A surface crowded with positive charges and interrupted by greasy side chains poses a double problem: a binder must cover the nonpolar groups without stranding a charge away from water or a partner. Such a site lies on the DUF2489 domain-containing protein from Burkholderiaceae, the target here for a 66-residue minibinder with two helices.

Target sequence: MKIPEGIRNEALWRKRCRKIHARAKDLLEGRLGIVETARAIRLLAIWTRVESEPEFQLFGAIDRETRYLPVGAVRAYWMPEALAREDVFIGAAENLWRDRAIAAAETLVERYEWALKRMVTNG

Starting binder: MKEETRKAIIEIKATNILINFEPDFKEAYLEDLSDGDISTEDVIEEGKENYERMLKAVLKDIEALQ

All structures and changes in binding described here are computed, and none is measured. Each candidate carries one or two swaps and is compared with the parent, the best design up to that point.

## Candidate 1: D24Y

Set against the starting binder, the D24Y variant is inferior in predicted binding. Asp24, in the binder's first helix, rests against the target's Leu43. Tyrosine might seem a good partner for leucine, but the variant cannot be placed reliably on the target. The ring may be too bulky, although there are no contacts to confirm this.

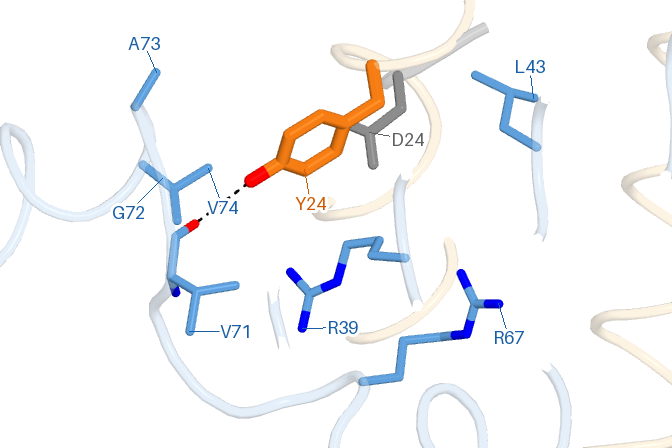
D24Y, with the old side chain in gray, the new one in orange, and target residues including Arg39, Leu43 and Arg67 in blue. Each close-up shows one of several predicted models, with close polar atoms joined by dashes; a bond that most other predictions lack is treated as absent in the text.

## Candidate 2: E31D

The E31D variant is predicted to bind more strongly than the parent. Glu31, in the first helix, forms a salt bridge with target Lys19, whereas aspartate, one methylene shorter, pairs with both Lys15 and Lys19. The binder also shifts: its Asp24 and Phe25 leave target Leu43, while its Lys13 and Asn16 meet target Tyr68 and its Ile17 meets target Arg67. The gain may come from the charge pairing, the new seating or both. E31D is carried forward.

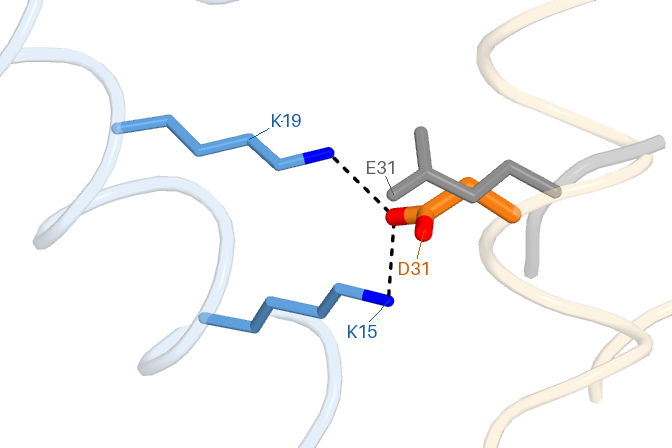
E31D beside target Lys15 and Lys19.

## Candidate 3: E46Q

With E46Q in place, modelled binding is far weaker than for the parent. Glu46, in the second helix, forms a salt bridge with target Arg16 and hydrogen bonds to the backbone of Arg8 and Asn9. Glutamine has nearly the same shape but no charge, and the variant finds no dependable position, which suggests that the charge matters here.

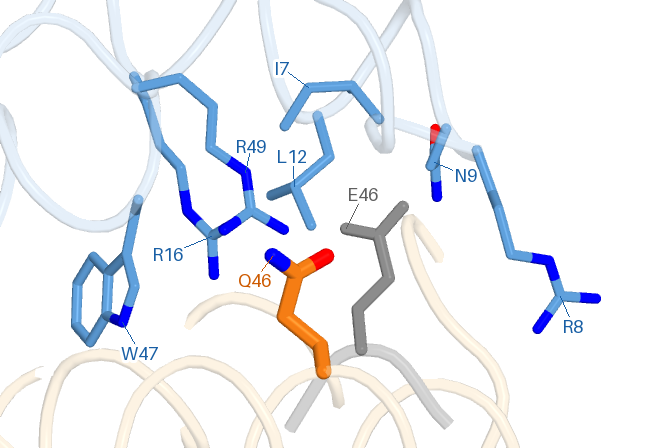
E46Q among target residues including Arg8, Asn9 and Arg16.

## Candidate 4: A57G

With A57G, computed binding comes out weaker. Ala57, in the second helix, only grazes target Arg42 and Ile46, and glycine makes no lasting contact. The binder moves, and its first helix loses its packing against target Arg67 and Tyr68. Glycine's flexibility may loosen the second helix, so the cost could be indirect.

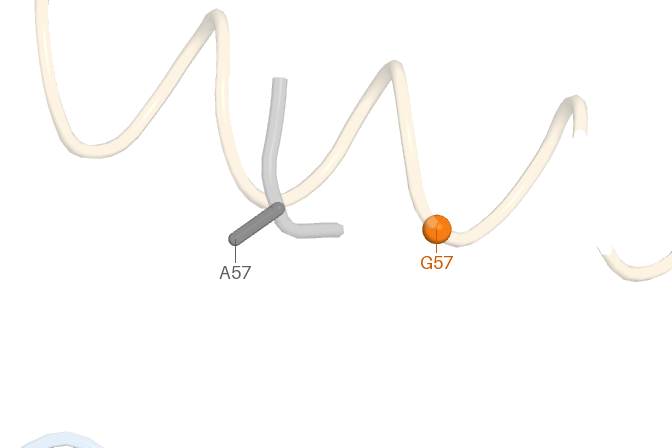
A57G, with the old binder laid onto the new pose and no target residue near enough to draw.

## Candidate 5: I17V and I38V

Given I17V and I38V, the binder is expected to hold the target more loosely. Each swap removes one carbon. Residue 17 in the first helix still lies against target Arg67 and Tyr68, and residue 38 in the loop against target Leu12, but binder Met54 loses touch with target Ile46. Less complete packing is a plausible cause, though neither swap can be singled out.

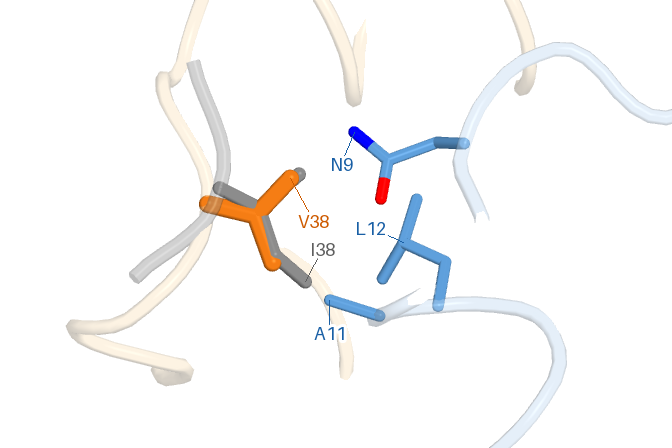
I38V near target Asn9, Ala11 and Leu12.

## Candidate 6: K2S and M54H

For K2S with M54H, the prediction is a large setback. Position 2, near the binder's amino terminus, has no stable contact before or after. Met54, in the second helix, covers the target's nonpolar Leu43, Ile46 and Trp47; histidine keeps only Ile46 and hydrogen bonds to Glu51. The binder slides, giving up packing at target Arg67 and Tyr68. That rearrangement may explain the loss, but the swaps are not tested apart.

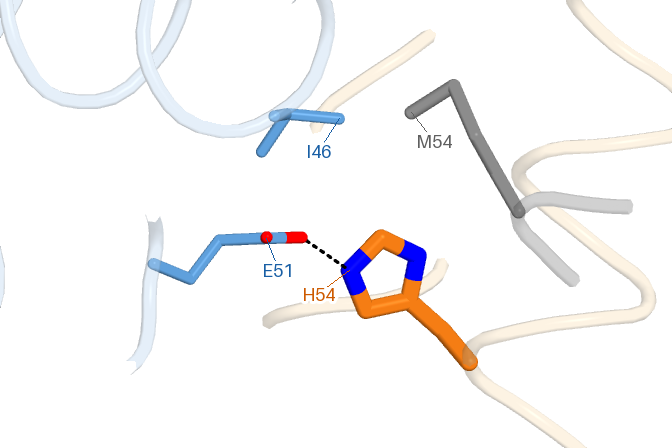
M54H near target Ile46 and Glu51, with the old binder laid onto the new pose.

## Candidate 7: N20W

Compared with the parent, the N20W variant shows inferior predicted binding. Asn20, in the first helix, hydrogen bonds to the target backbone at Arg67 and Leu69. Tryptophan loses those bonds and merely brushes target Ile46 in a displaced complex. A small amide apparently suits this stretch of backbone better than a large ring does.

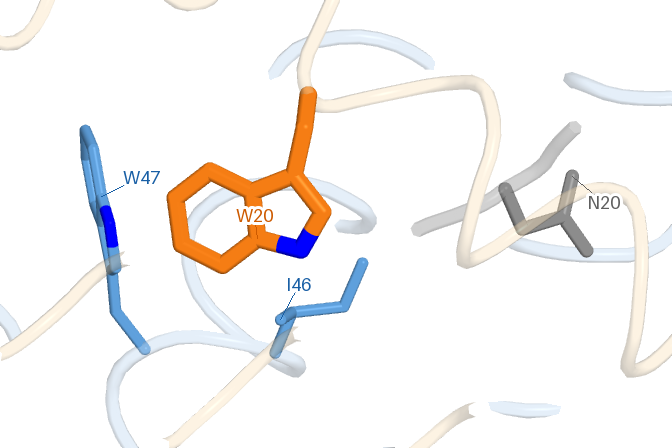
N20W near target Ile46 and Trp47, with the old binder laid onto the new pose.

## Candidate 8: D32P and D42L

The variant bearing D32P and D42L is computed to bind far less strongly. Asp32, in the first helix, pairs with target Lys15 and Arg16, and Asp42, in the second, hydrogen bonds to target Asn9. With both replaced, no trustworthy arrangement emerges. Lost negative charge could be responsible, as could proline, which lacks the backbone NH that a helix normally uses.

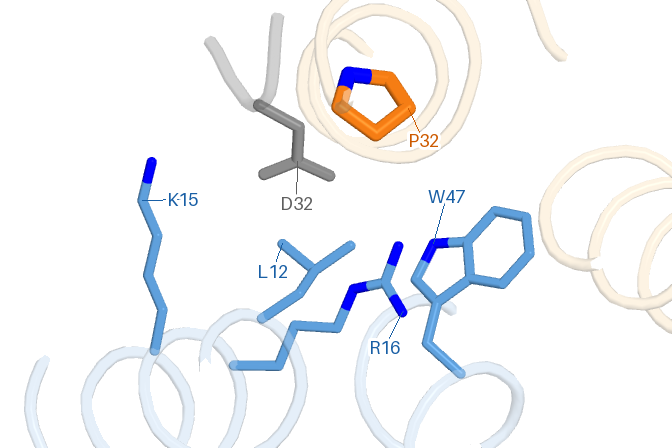
D32P beside target Leu12, Lys15, Arg16 and Trp47.

## Candidate 9: M54Q

With M54Q in place, predicted binding is weaker than for the parent. Glutamine is about as long as methionine but has a polar tip. It trades close contact with target Leu43, Ile46 and Trp47 for a faint approach to Ile46 and Glu51, and the binder again shifts. A flexible amide seems to cover this greasy patch poorly.

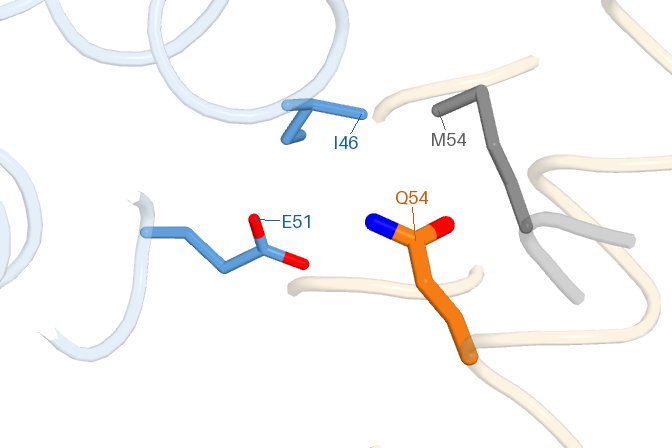
M54Q near target Ile46 and Glu51, with the old binder laid onto the new pose.

## Candidate 10: E46H

With E46H, modelled binding comes out far weaker. Histidine cannot reproduce the salt bridge from binder Glu46 to target Arg16, and the variant's placement is uncertain. Since an amide and a ring both fare badly here, the simplest inference is that the position needs its carboxylate.

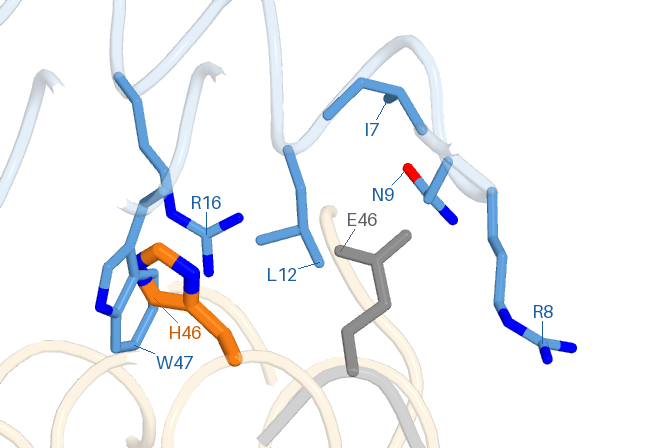
E46H near target Arg8, Asn9 and Arg16, with the variant laid onto the earlier design's pose.

## Candidate 11: P23V

Once P23V is made, the binder is predicted to hold the target far more tightly. Pro23, in the first helix, scarcely reaches target Val74, whereas valine nestles against both Ala73 and Val74. Better nonpolar contact probably helps, and removing proline may also steady the helix. The gain comes even though binder Glu46 loses its hydrogen bonds to the target backbone in this model. P23V joins E31D in the parent.

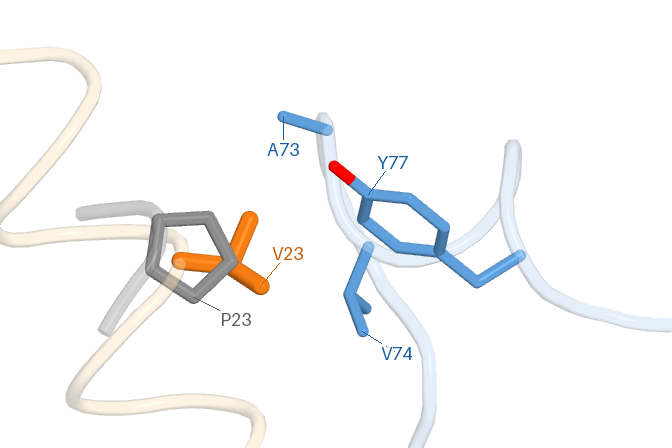
P23V beside target Ala73, Val74 and Tyr77.

## Candidate 12: V23I and E45G

V23I with E45G amounts to a predicted setback. Isoleucine keeps valine's contacts with target Ala73 and Val74 and adds Tyr77. Glycine, however, removes the salt bridge from binder Glu45 to target Arg8 and may soften the second helix. That loss could outweigh the added packing, but the pair leaves isoleucine's own effect unknown.

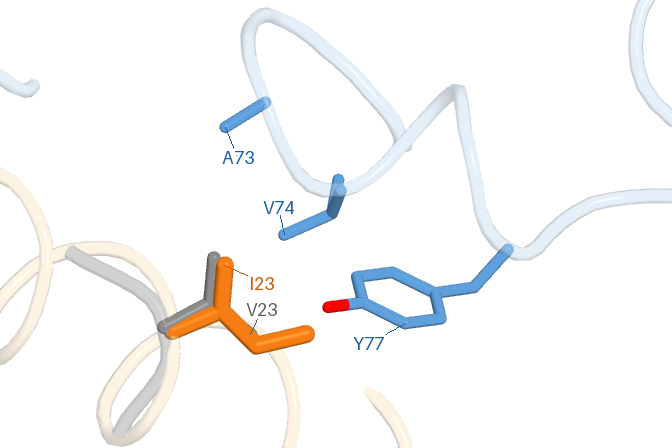
V23I beside target Ala73, Val74 and Tyr77.

## Candidate 13: N50Y and R53Y

Set against the parent, the variant with N50Y and R53Y is far inferior in computed binding. Both sites are in the second helix. Where Asn50 touches target Trp47, Tyr50 also reaches Leu43 and Ile46. Tyr53 replaces arginine's salt bridge to target Glu51 with a hydrogen bond and loses the bond to the backbone of Ile46. Lost polar pairing or crowding by the rings may outweigh the extra nonpolar contact.

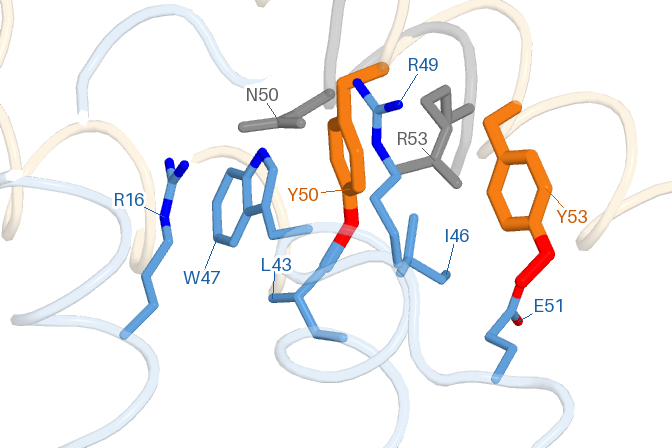
N50Y and R53Y among target residues including Leu43, Ile46, Trp47 and Glu51.

## Candidate 14: Y29F and M54H

The variant carrying Y29F and M54H is expected to bind more strongly than the parent. In the first helix, Tyr29 has no persistent contact, while Phe29 lightly meets target Trp47 and neighbouring Ala28 gains target Leu43. His54 retains methionine's contacts with target Leu43 and Ile46 and adds a hydrogen bond to Trp47.

In candidate 6, the same histidine bonds to target Glu51 in a shifted complex. Its effect may therefore depend on its surroundings, which now include binder Val23 and Phe29. Neither swap earns the credit alone, and both are carried forward.

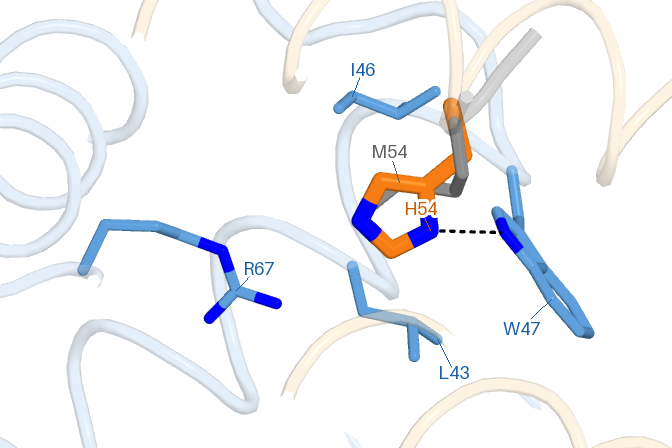
M54H beside target Leu43, Ile46, Trp47 and Arg67.

## Candidate 15: I38Y and A57Y

With I38Y and A57Y in place, predicted binding is about the same as for the parent. In the loop, Tyr38 extends isoleucine's contact with target Leu12 to Ala11 and Lys15. Tyr57 goes beyond alanine's light touch, leaning on target Ile46 and hydrogen bonding to Glu51, while binder Arg53 loses its packing against Ile46. Gains and costs may cancel, and the parent stays unchanged.

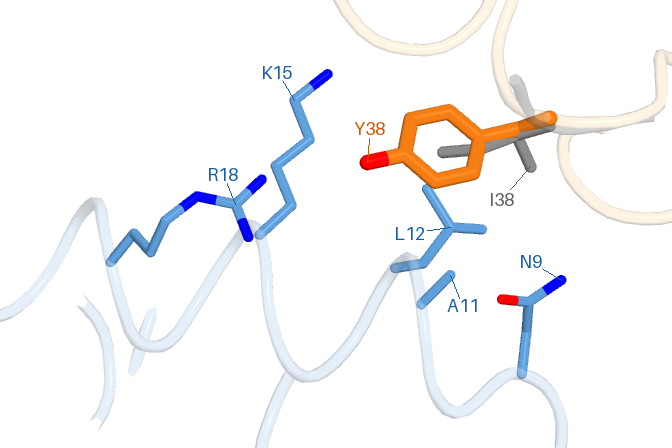
I38Y among target residues including Ala11, Leu12 and Lys15.

## Candidate 16: D24S

With D24S, computed binding comes out about equal to the parent's. Binder Asp24 now lies against target Arg39 and pairs with Arg67, whereas serine only skims Arg39 and Leu43. The salt bridge seems dispensable, perhaps offset by a new contact between binder Asn20 and target Val74. This hints that the trouble with D24Y is size more than charge, although the parents differ. Asp24 is retained.

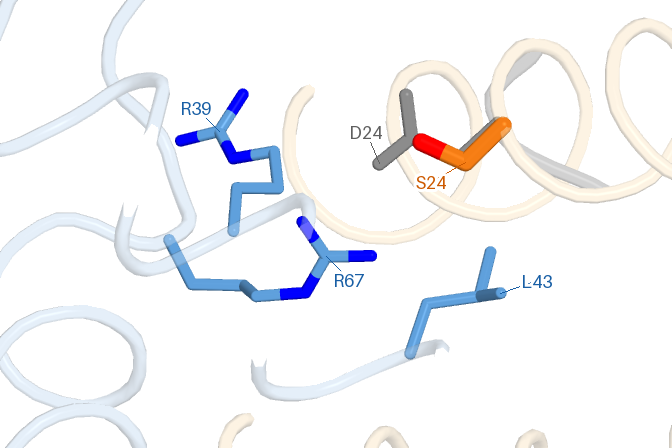
D24S beside target Arg39, Leu43 and Arg67.

## Candidate 17: E27I and D61E

Given E27I and D61E, the binder is modelled as holding the target more loosely. Residue 27, in the first helix, remains at the fringe of target Ala73. Residue 61, in the second, still pairs with target Arg42, touches Arg64 and sits near the like-charged Asp63. Binder His54 loses its hydrogen bond to target Trp47, but the contacts offer no clear explanation.

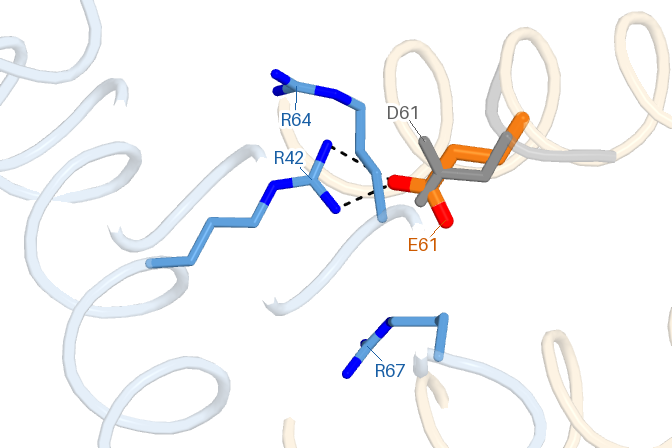
D61E beside target Arg42, Arg64 and Arg67.

## Candidate 18: D42L

For D42L, the prediction is a neutral change. Leucine gives up aspartate's hydrogen bond to target Asn9 and keeps only a glancing contact, so that bond appears to contribute little. The result points to D32P as the likelier source of the loss in candidate 8, allowing for the different parent. The swap is not kept.

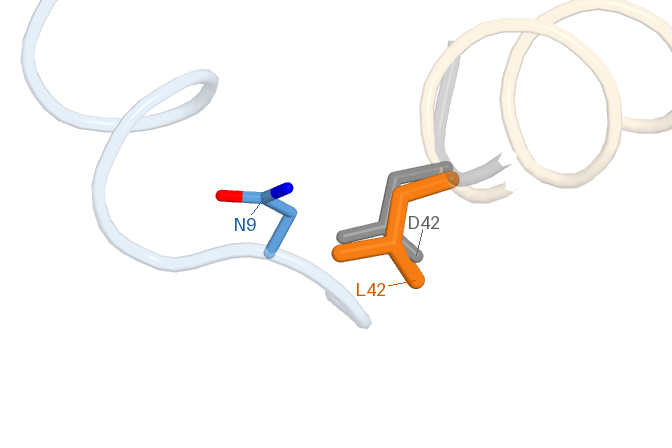
D42L beside target Asn9.

## Candidate 19: K26L

The K26L variant is indistinguishable from the parent in predicted binding. Lys26, in the first helix, hardly reaches target Tyr77, and leucine has no consistent partner. The hydrogen bond from binder His54 to target Trp47 disappears without evident cost, which cautions against using it alone to explain candidates 14 and 17. The parent stands.

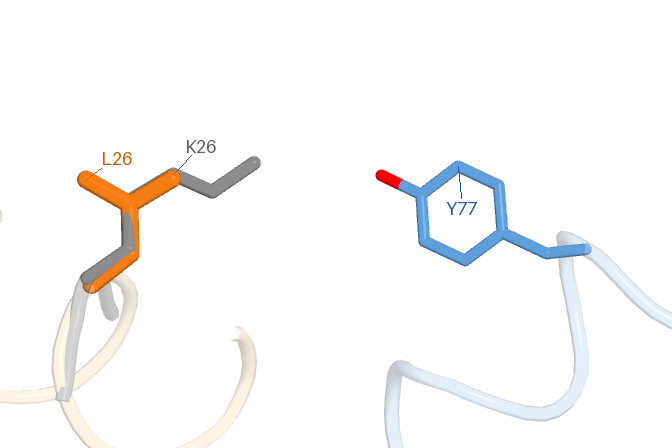
K26L near target Tyr77.

## What this target wants from a binder

The best design overall is candidate 14, which carries P23V, Y29F, E31D and M54H. Its predicted binding is far better than the starting binder's, and its interface is modelled with confidence.

Final binder: MKEETRKAIIEIKATNILINFEVDFKEAFLDDLSDGDISTEDVIEEGKENYERHLKAVLKDIEALQ

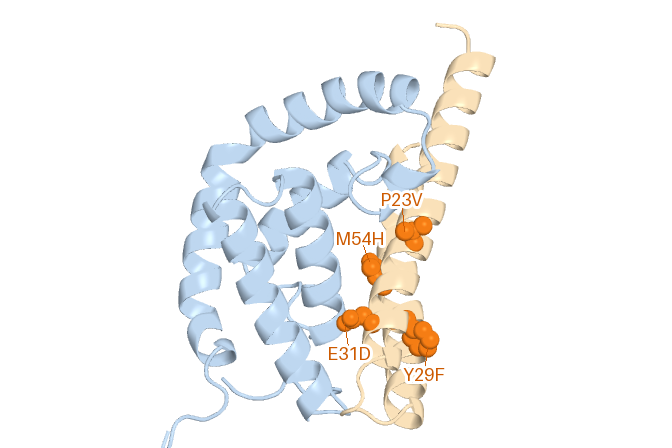
The whole final complex, with the target in pale blue, the binder in pale orange and the side chains that differ from the start as orange spheres.

The predictions favor carboxylates facing the target's Arg8, Lys15, Arg16 and Lys19. The clearest cases are binder Glu46 and a short aspartate at position 31, with Asp32, Asp35, Glu45 and Glu49 extending the network. They also favor valine at binder position 23 against target Ala73 and Val74, and a small amide at position 20 for the backbone of target Arg67 and Leu69. Nearby, binder Lys13, Asn16 and Ile17 lie along target Tyr68.

The target's Leu43, Ile46 and Trp47 are covered by binder positions 25, 28, 50 and 54, flanked by binder Arg53, which pairs with target Glu51. Position 54 appears to need a side chain that stays on this patch: methionine or, in the company of Val23 and Phe29, histidine.

The predictions discourage removing the charge at binder position 46, placing large rings at 20 or 24 or at 50 and 53 together, and introducing glycine or proline into the helices. Positions 26 and 42 tolerate leucine, and added contact, as with tyrosines at 38 and 57, is no guarantee of stronger predicted binding.